# Mutations in a minibinder against a Nocardiopsaceae STAS domain-containing protein

The target is a STAS domain-containing protein from Nocardiopsaceae.

Target sequence: MKQPTQIVAKVDYIGRGAVVTVPQSIEPWHTRCLREQLLWLLNERIEHLVIDFTPTLSCSSEMREVLERVHTRTQARGIGLSLVLSAESPAAKALEQTGLPRLLRTYADRAEAEGRLQESAAPPESAGSAVPTPRGGGPVARAS

Starting binder sequence: GLSRRLARRIARRFKRFLKEARRKARNRNERYKDYQSFRREIAEEFGDENAEAVLDLLQAFIEYYDFDDFDELDEIAREFA

All structures and outcomes here are computed rather than measured, so every statement about binding rests on a predicted interface.

## Round 1: Tyr32His

Tyr32His is expected to reduce affinity sharply relative to the starting design. In binder helix 2, Tyr32 hydrogen-bonds to target Glu36 and lies against Glu36, Gln37 and Trp40. The variant cannot be placed reliably on the target, perhaps because the smaller, more polar ring covers this patch poorly.

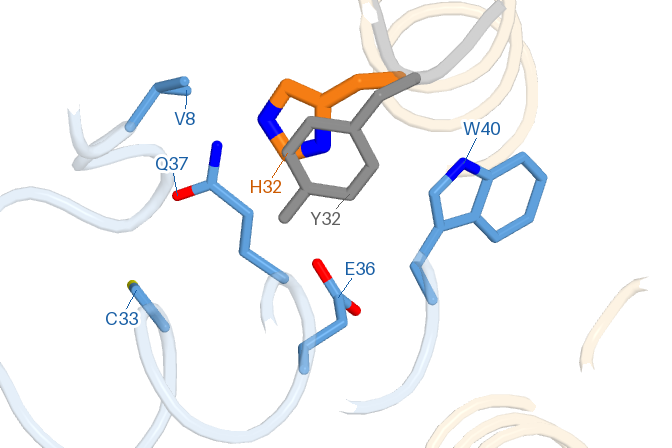
Tyr32His overlaid on the earlier pose near target Glu36, Gln37 and Trp40, with the old side chain gray, the new one orange and target residues blue. These views use one predicted model apiece and draw its polar contacts as dashes; the description keeps to bonds found in a majority of the models.

## Round 2: Arg28Ile

Arg28Ile brings a large predicted loss. Arg28, in helix 2, rests against target Tyr13 and Glu44; isoleucine keeps both contacts and adds Leu41. Packing therefore does not explain the loss, which may reflect removal of a positive charge near Glu44.

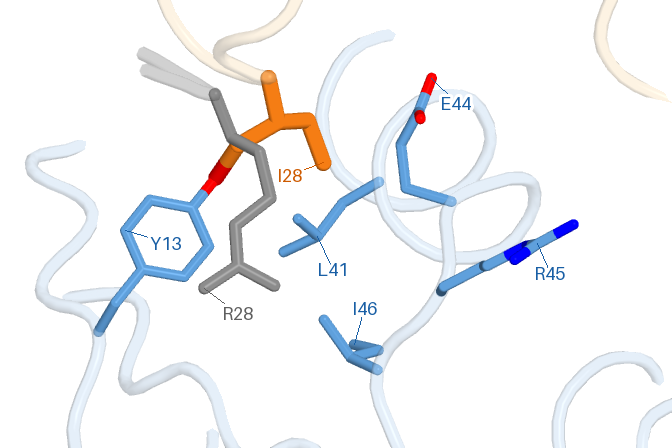
Arg28Ile beside target Tyr13, Leu41 and Glu44.

## Round 3: Glu52Arg

Glu52Arg is predicted to be harmful. The helix 3 glutamate only grazes target Arg32, but its replacement puts a positive charge close to that arginine, making repulsion a likely cause.

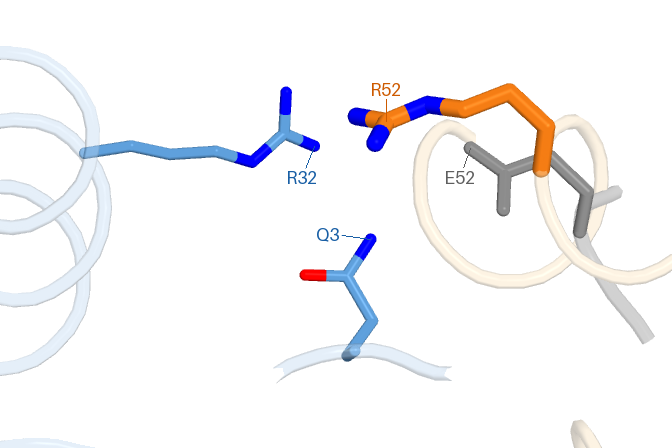
Glu52Arg with target Gln3 and Arg32.

## Round 4: Asn29Gln/Tyr32Phe/Arg40Ser/Tyr65Ala

A large predicted loss follows Asn29Gln/Tyr32Phe/Arg40Ser/Tyr65Ala. In the running best, binder Asn29 touches target Tyr13, Tyr32 hydrogen-bonds to target Glu36, and loop residue Tyr65 lies against target Asn43. The variant has no dependable binding mode, and no single mutation can be blamed.

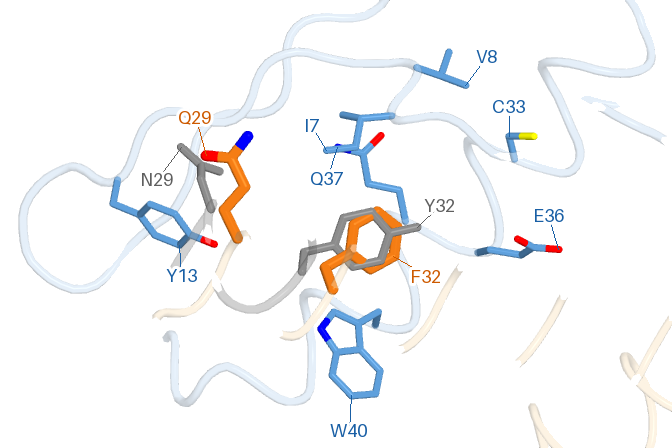
Tyr32Phe and Asn29Gln with target Tyr13, Glu36 and Trp40.

## Round 5: Phe17Tyr/Arg28Ile/Tyr35Phe/Phe67Leu

Phe17Tyr/Arg28Ile/Tyr35Phe/Phe67Leu is predicted to be very harmful. Binder Phe17 and Tyr35 originally meet target Trp40, and Phe67 meets target Asn43; the new complex is too uncertain to interpret. Arg28Ile, already costly alone, could account for the result, so the other three mutations cannot be judged.

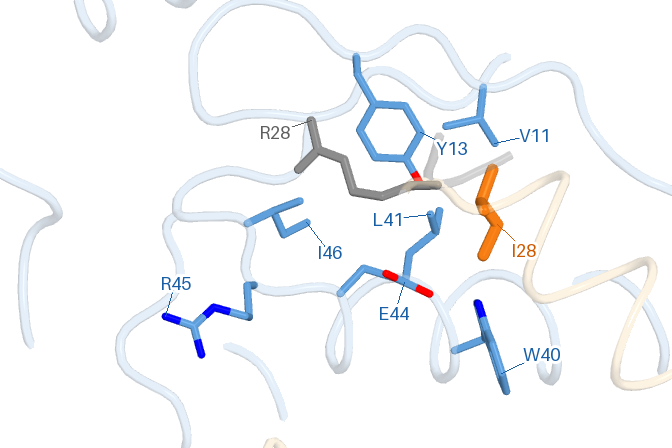
Arg28Ile superposed on the earlier pose, near target Tyr13, Leu41 and Glu44.

## Round 6: Leu18Trp/Arg28Asn/Asn29Asp/Arg31Glu

Leu18Trp/Arg28Asn/Asn29Asp/Arg31Glu is expected to reduce affinity greatly. The set alters both binder residues that touch target Tyr13 and reverses the charge of Arg31, the salt-bridge partner of target Glu44. No reliable placement emerges, possibly because an acidic stretch would now face that glutamate.

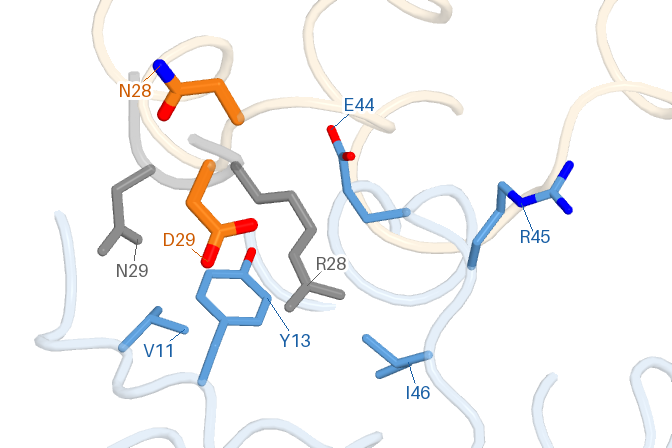
Arg28Asn and Asn29Asp overlaid on the earlier pose, with target Tyr13 and Glu44.

## Round 7: Arg28Gly/Arg31His/Arg40Trp/Tyr64Arg

For Arg28Gly/Arg31His/Arg40Trp/Tyr64Arg, the predicted loss is large. Both binder arginines that meet target Glu44 disappear, and glycine may destabilize helix 2. Binder Arg40 and Tyr64 make only glancing contacts beforehand. With the variant's placement uncertain, the cause stays unresolved.

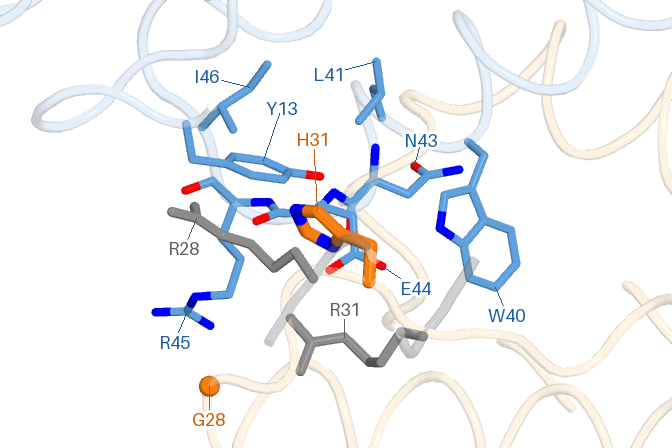
Arg28Gly and Arg31His superposed on the earlier pose, with target Tyr13, Trp40 and Glu44.

## Round 8: Glu63Tyr/Tyr64Glu/Asp66Trp/Asp68Tyr

Glu63Tyr/Tyr64Glu/Asp66Trp/Asp68Tyr is predicted to be strongly harmful. Glu63, in helix 3, forms salt bridges with target Arg35 and Arg69, whereas tyrosine leans on target Arg77. The binder shifts, bringing its loop residue Trp66 onto target Trp40 and losing packing at target Glu36 and Leu39. Glu63 may help hold the original orientation, although it is not tested alone.

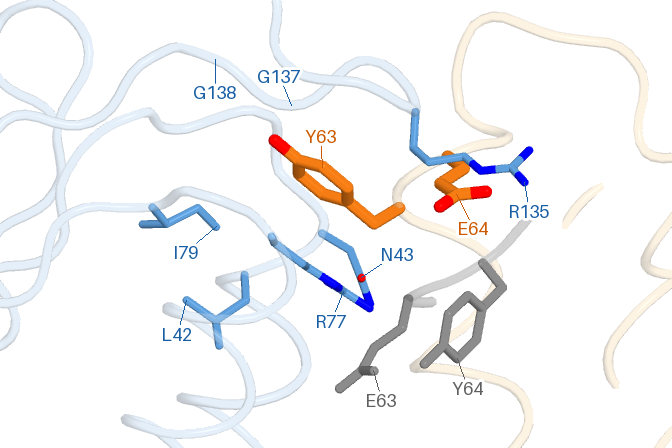
Glu63Tyr and Tyr64Glu near target Asn43 and Arg77, with the old binder overlaid on the new pose.

## Round 9: Arg28Phe

Arg28Phe is expected to reduce affinity. The ring retains target Tyr13 and Glu44 and also reaches Val11, Gln37, Trp40 and Leu41, but the binder sits differently. As with isoleucine, extra hydrophobic contact apparently fails to replace the arginine.

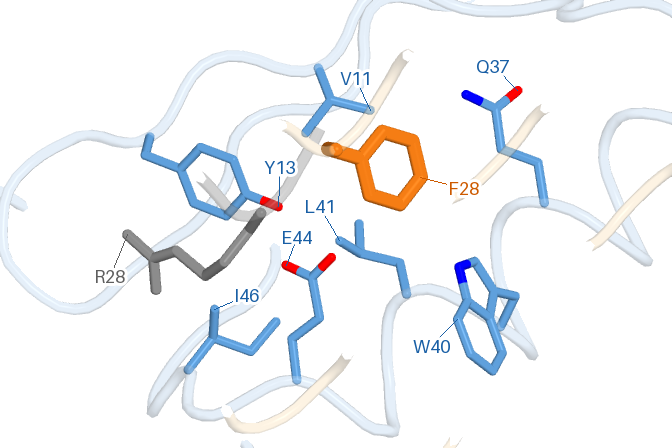
Arg28Phe among target Val11, Tyr13, Trp40, Leu41 and Glu44.

## Round 10: Tyr32Trp

Tyr32Trp is predicted to be harmless but no improvement, and the starting design remains the running best. Tryptophan still covers target Glu36, Gln37 and Trp40 without the hydrogen bond to Glu36. Its larger ring may offset the missing bond.

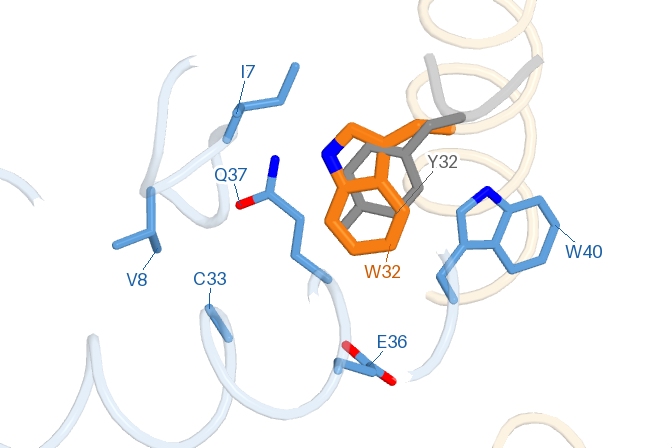
Tyr32Trp beside target Glu36, Gln37 and Trp40.

## Round 11: Arg40Ser

Arg40Ser yields a predicted gain and becomes the running best. The helix 2 arginine only brushes target Gln6, and serine makes no consistent contact, so the contacts offer no explanation. The result suggests that the loss in round 4 involves the other mutations.

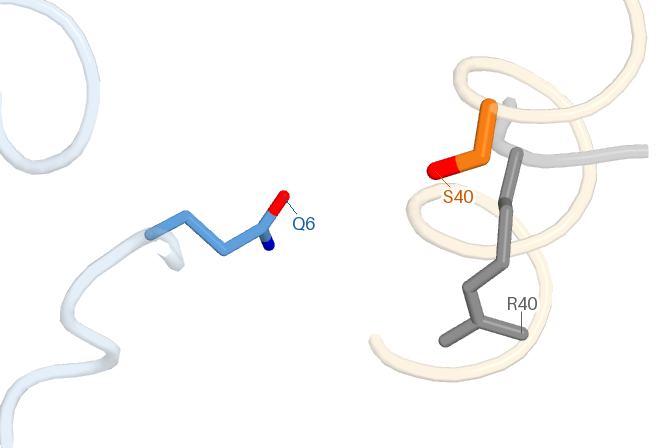
Arg40Ser near target Gln6.

## Round 12: Phe17Trp/Arg39Asp/Asp56Gln/Asp66Ala

Added to the Ser40 design, Phe17Trp/Arg39Asp/Asp56Gln/Asp66Ala gives a large predicted loss. In the running best, binder Arg39 pairs with target Glu36, and binder Asp56 with target Arg32. The mutations reverse the first charge and neutralize the second, which may be why no convincing complex forms, though the bulkier Trp17 could contribute.

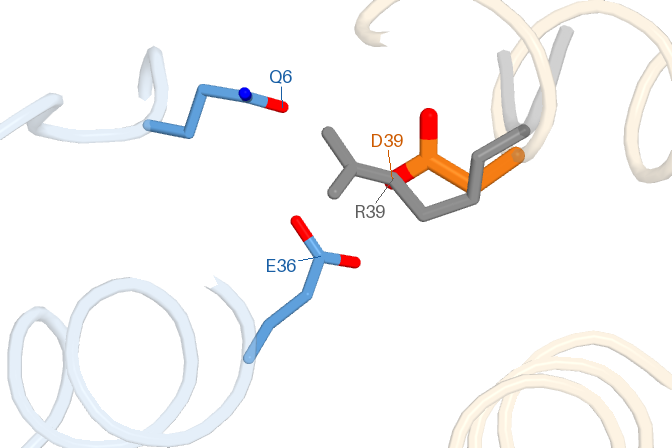
Arg39Asp overlaid on the earlier pose, with target Gln6 and Glu36.

## Round 13: Tyr32Phe

On its own, Tyr32Phe is predicted to be harmful. Phenylalanine preserves packing with target Glu36, Gln37 and Trp40 but cannot hydrogen-bond to Glu36. Unlike tryptophan, it adds no surface that might compensate.

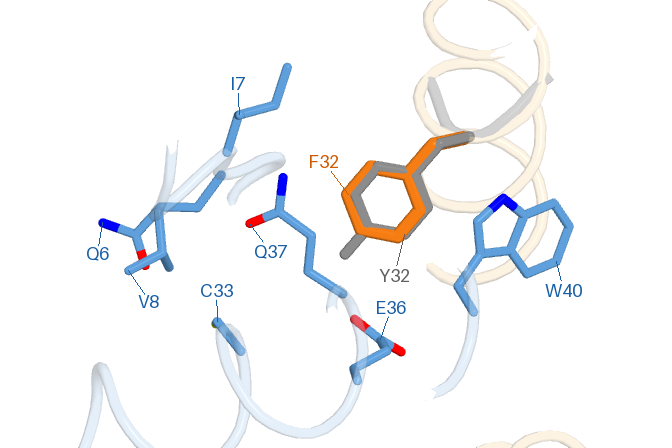
Tyr32Phe with target Glu36, Gln37 and Trp40.

## Round 14: Tyr32Phe/Gln36Leu/Gln59Glu/Tyr64Phe

Tyr32Phe/Gln36Leu/Gln59Glu/Tyr64Phe is expected to enhance affinity, and all four mutations join Arg40Ser in the running best. Binder Phe32 again lacks the hydrogen bond but now also reaches target Val8 and Cys33. Binder Leu36 trades a hydrogen bond with target Gln6 for packing against Cys33. In helix 3, Glu59 forms salt bridges with target Arg32, Arg35 and Arg69, despite lying near target Glu36, while Phe64 keeps the contact with target Arg73.

Because Tyr32Phe alone is unfavorable, the gain presumably depends on its companions. The new salt bridges and the hydrophobic contact around target Cys33 are both plausible sources, but neither is isolated.

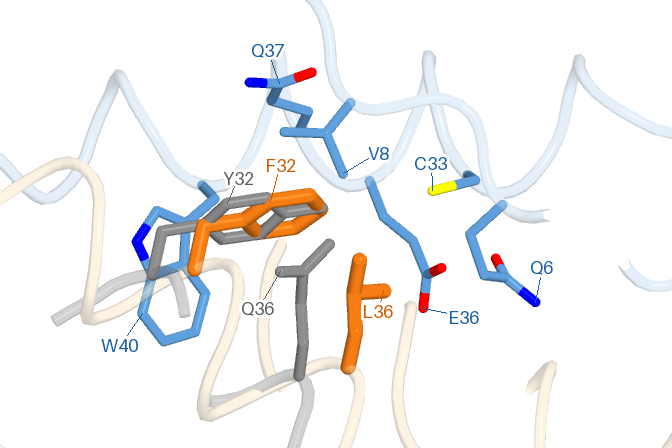
Tyr32Phe and Gln36Leu with target Gln6, Val8, Cys33 and Trp40.

## Round 15: Phe32His

Phe32His produces a large predicted loss. Histidine retains target Gln37 and Trp40 but gives up Val8, Cys33 and Glu36, and binder Leu36 also leaves Cys33. Together with round 1, this suggests a need for a larger, less polar ring.

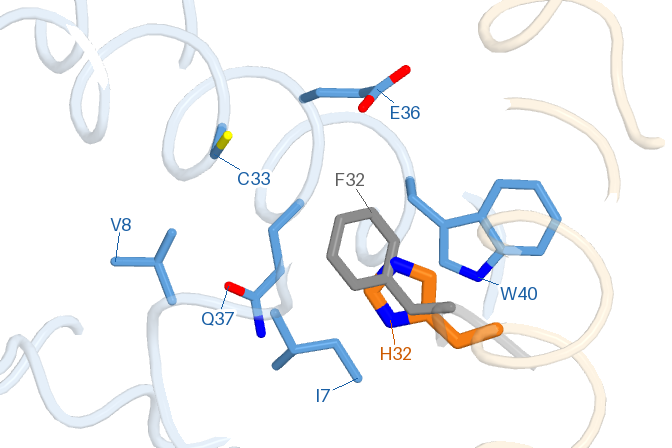
Phe32His near target Val8, Cys33, Gln37 and Trp40.

## Round 16: Ser37Lys

Ser37Lys leaves predicted affinity about unchanged and is not carried forward. Neither side chain at this helix 2 position engages the target consistently, which probably explains the tolerance.

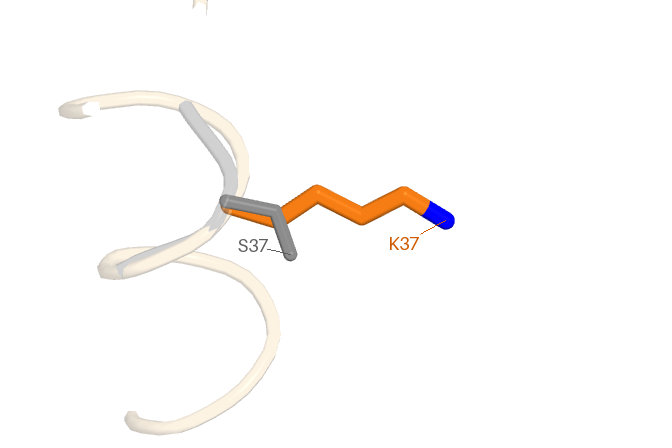
Ser37Lys, with no target residue near enough to be drawn.

## Round 17: Phe32Val

Phe32Val is expected to reduce affinity markedly. Valine reaches only target Gln37 and Trp40, the binder shifts, and its Tyr35 loses both packing and a hydrogen bond with target Glu36. Hydrophobicity without the reach of a ring seems insufficient here.

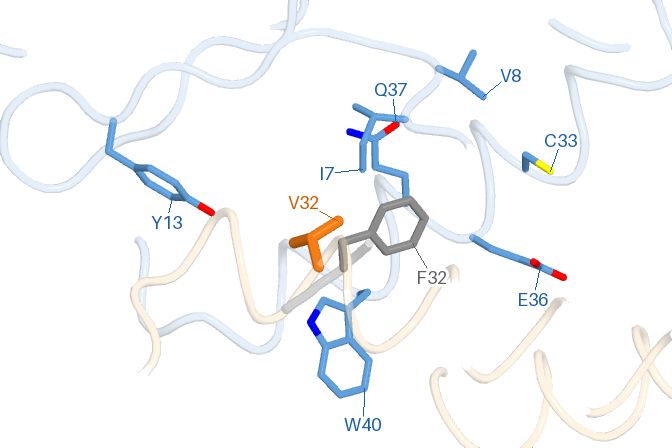
Phe32Val with target Val8, Cys33, Glu36, Gln37 and Trp40.

## Round 18: Ala21Leu/Ala43Ile/Asp48Gly/Tyr65Pro

Ala21Leu/Ala43Ile/Asp48Gly/Tyr65Pro is predicted to be helpful and is retained. Two alanines with no lasting contact become larger hydrophobic residues: Leu21 in helix 1 meets target Trp40, and Ile43 in helix 2 meets target Gln3 and Pro4. In the binder's loops, Gly48 just grazes target Met1, while Pro65 gives up packing with target Asn43 but keeps the backbone hydrogen bond to target Arg77. Binder Ser40 gains hydrogen bonds to target Gln3 and Gln6, and binder Asp68 loses its salt bridge with target Arg45. The wider packing may drive the gain, but the four contributions cannot be separated.

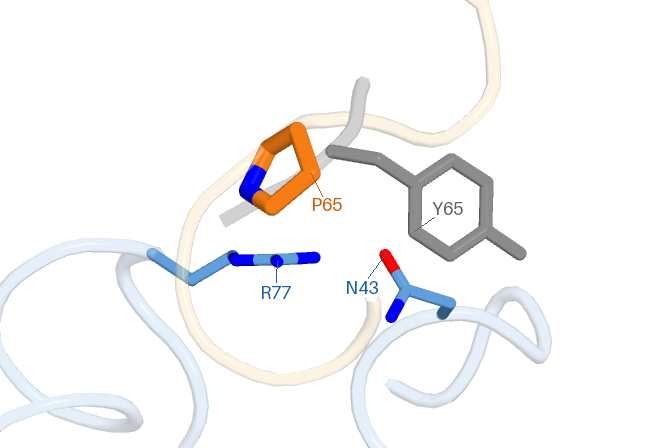
Tyr65Pro beside target Asn43 and Arg77.

## Final design

The overall best is Ala21Leu/Tyr32Phe/Gln36Leu/Arg40Ser/Ala43Ile/Asp48Gly/Gln59Glu/Tyr64Phe/Tyr65Pro, with a confidently modelled interface and a large predicted gain over the start.

Final binder sequence: GLSRRLARRIARRFKRFLKELRRKARNRNERFKDYLSFRSEIIEEFGGENAEAVLDLLEAFIEFPDFDDFDELDEIAREFA

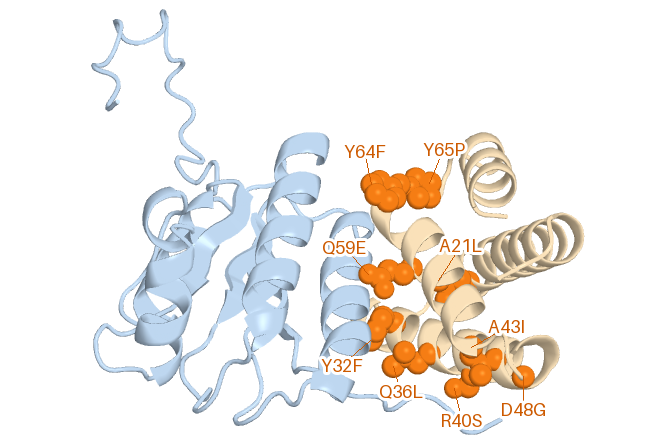
The final complex, with the target pale blue, the binder pale orange and side chains that differ from the start as orange spheres.

## What the predictions favor

The predictions favor hydrophobic cover for target Trp40, supplied by binder Phe17, Leu21, Phe32, Tyr35, Ile62 and Phe67. Binder position 32 is the best tested and prefers a large aromatic ring: tyrosine and tryptophan are comparable, while phenylalanine is favored only alongside the other round 14 mutations. The better designs also extend packing toward target Cys33 and the target's N-terminus through Leu36 and Ile43, both introduced within groups. Nearby, serine is preferred to arginine at binder position 40.

Around this core, the predictions favor complementary charges. Acidic binder residues 52, 56, 59 and 63 face the cluster of target Arg32, Arg35 and Arg69. Binder Arg28 and Arg31 meet target Glu44, and binder Arg39 pairs with target Glu36.

The models argue against histidine or valine at binder position 32, isoleucine or phenylalanine at 28, and arginine at 52. Removing the charges at 31, 39, 56 or 63 also looks risky, although that evidence comes only from combined mutations.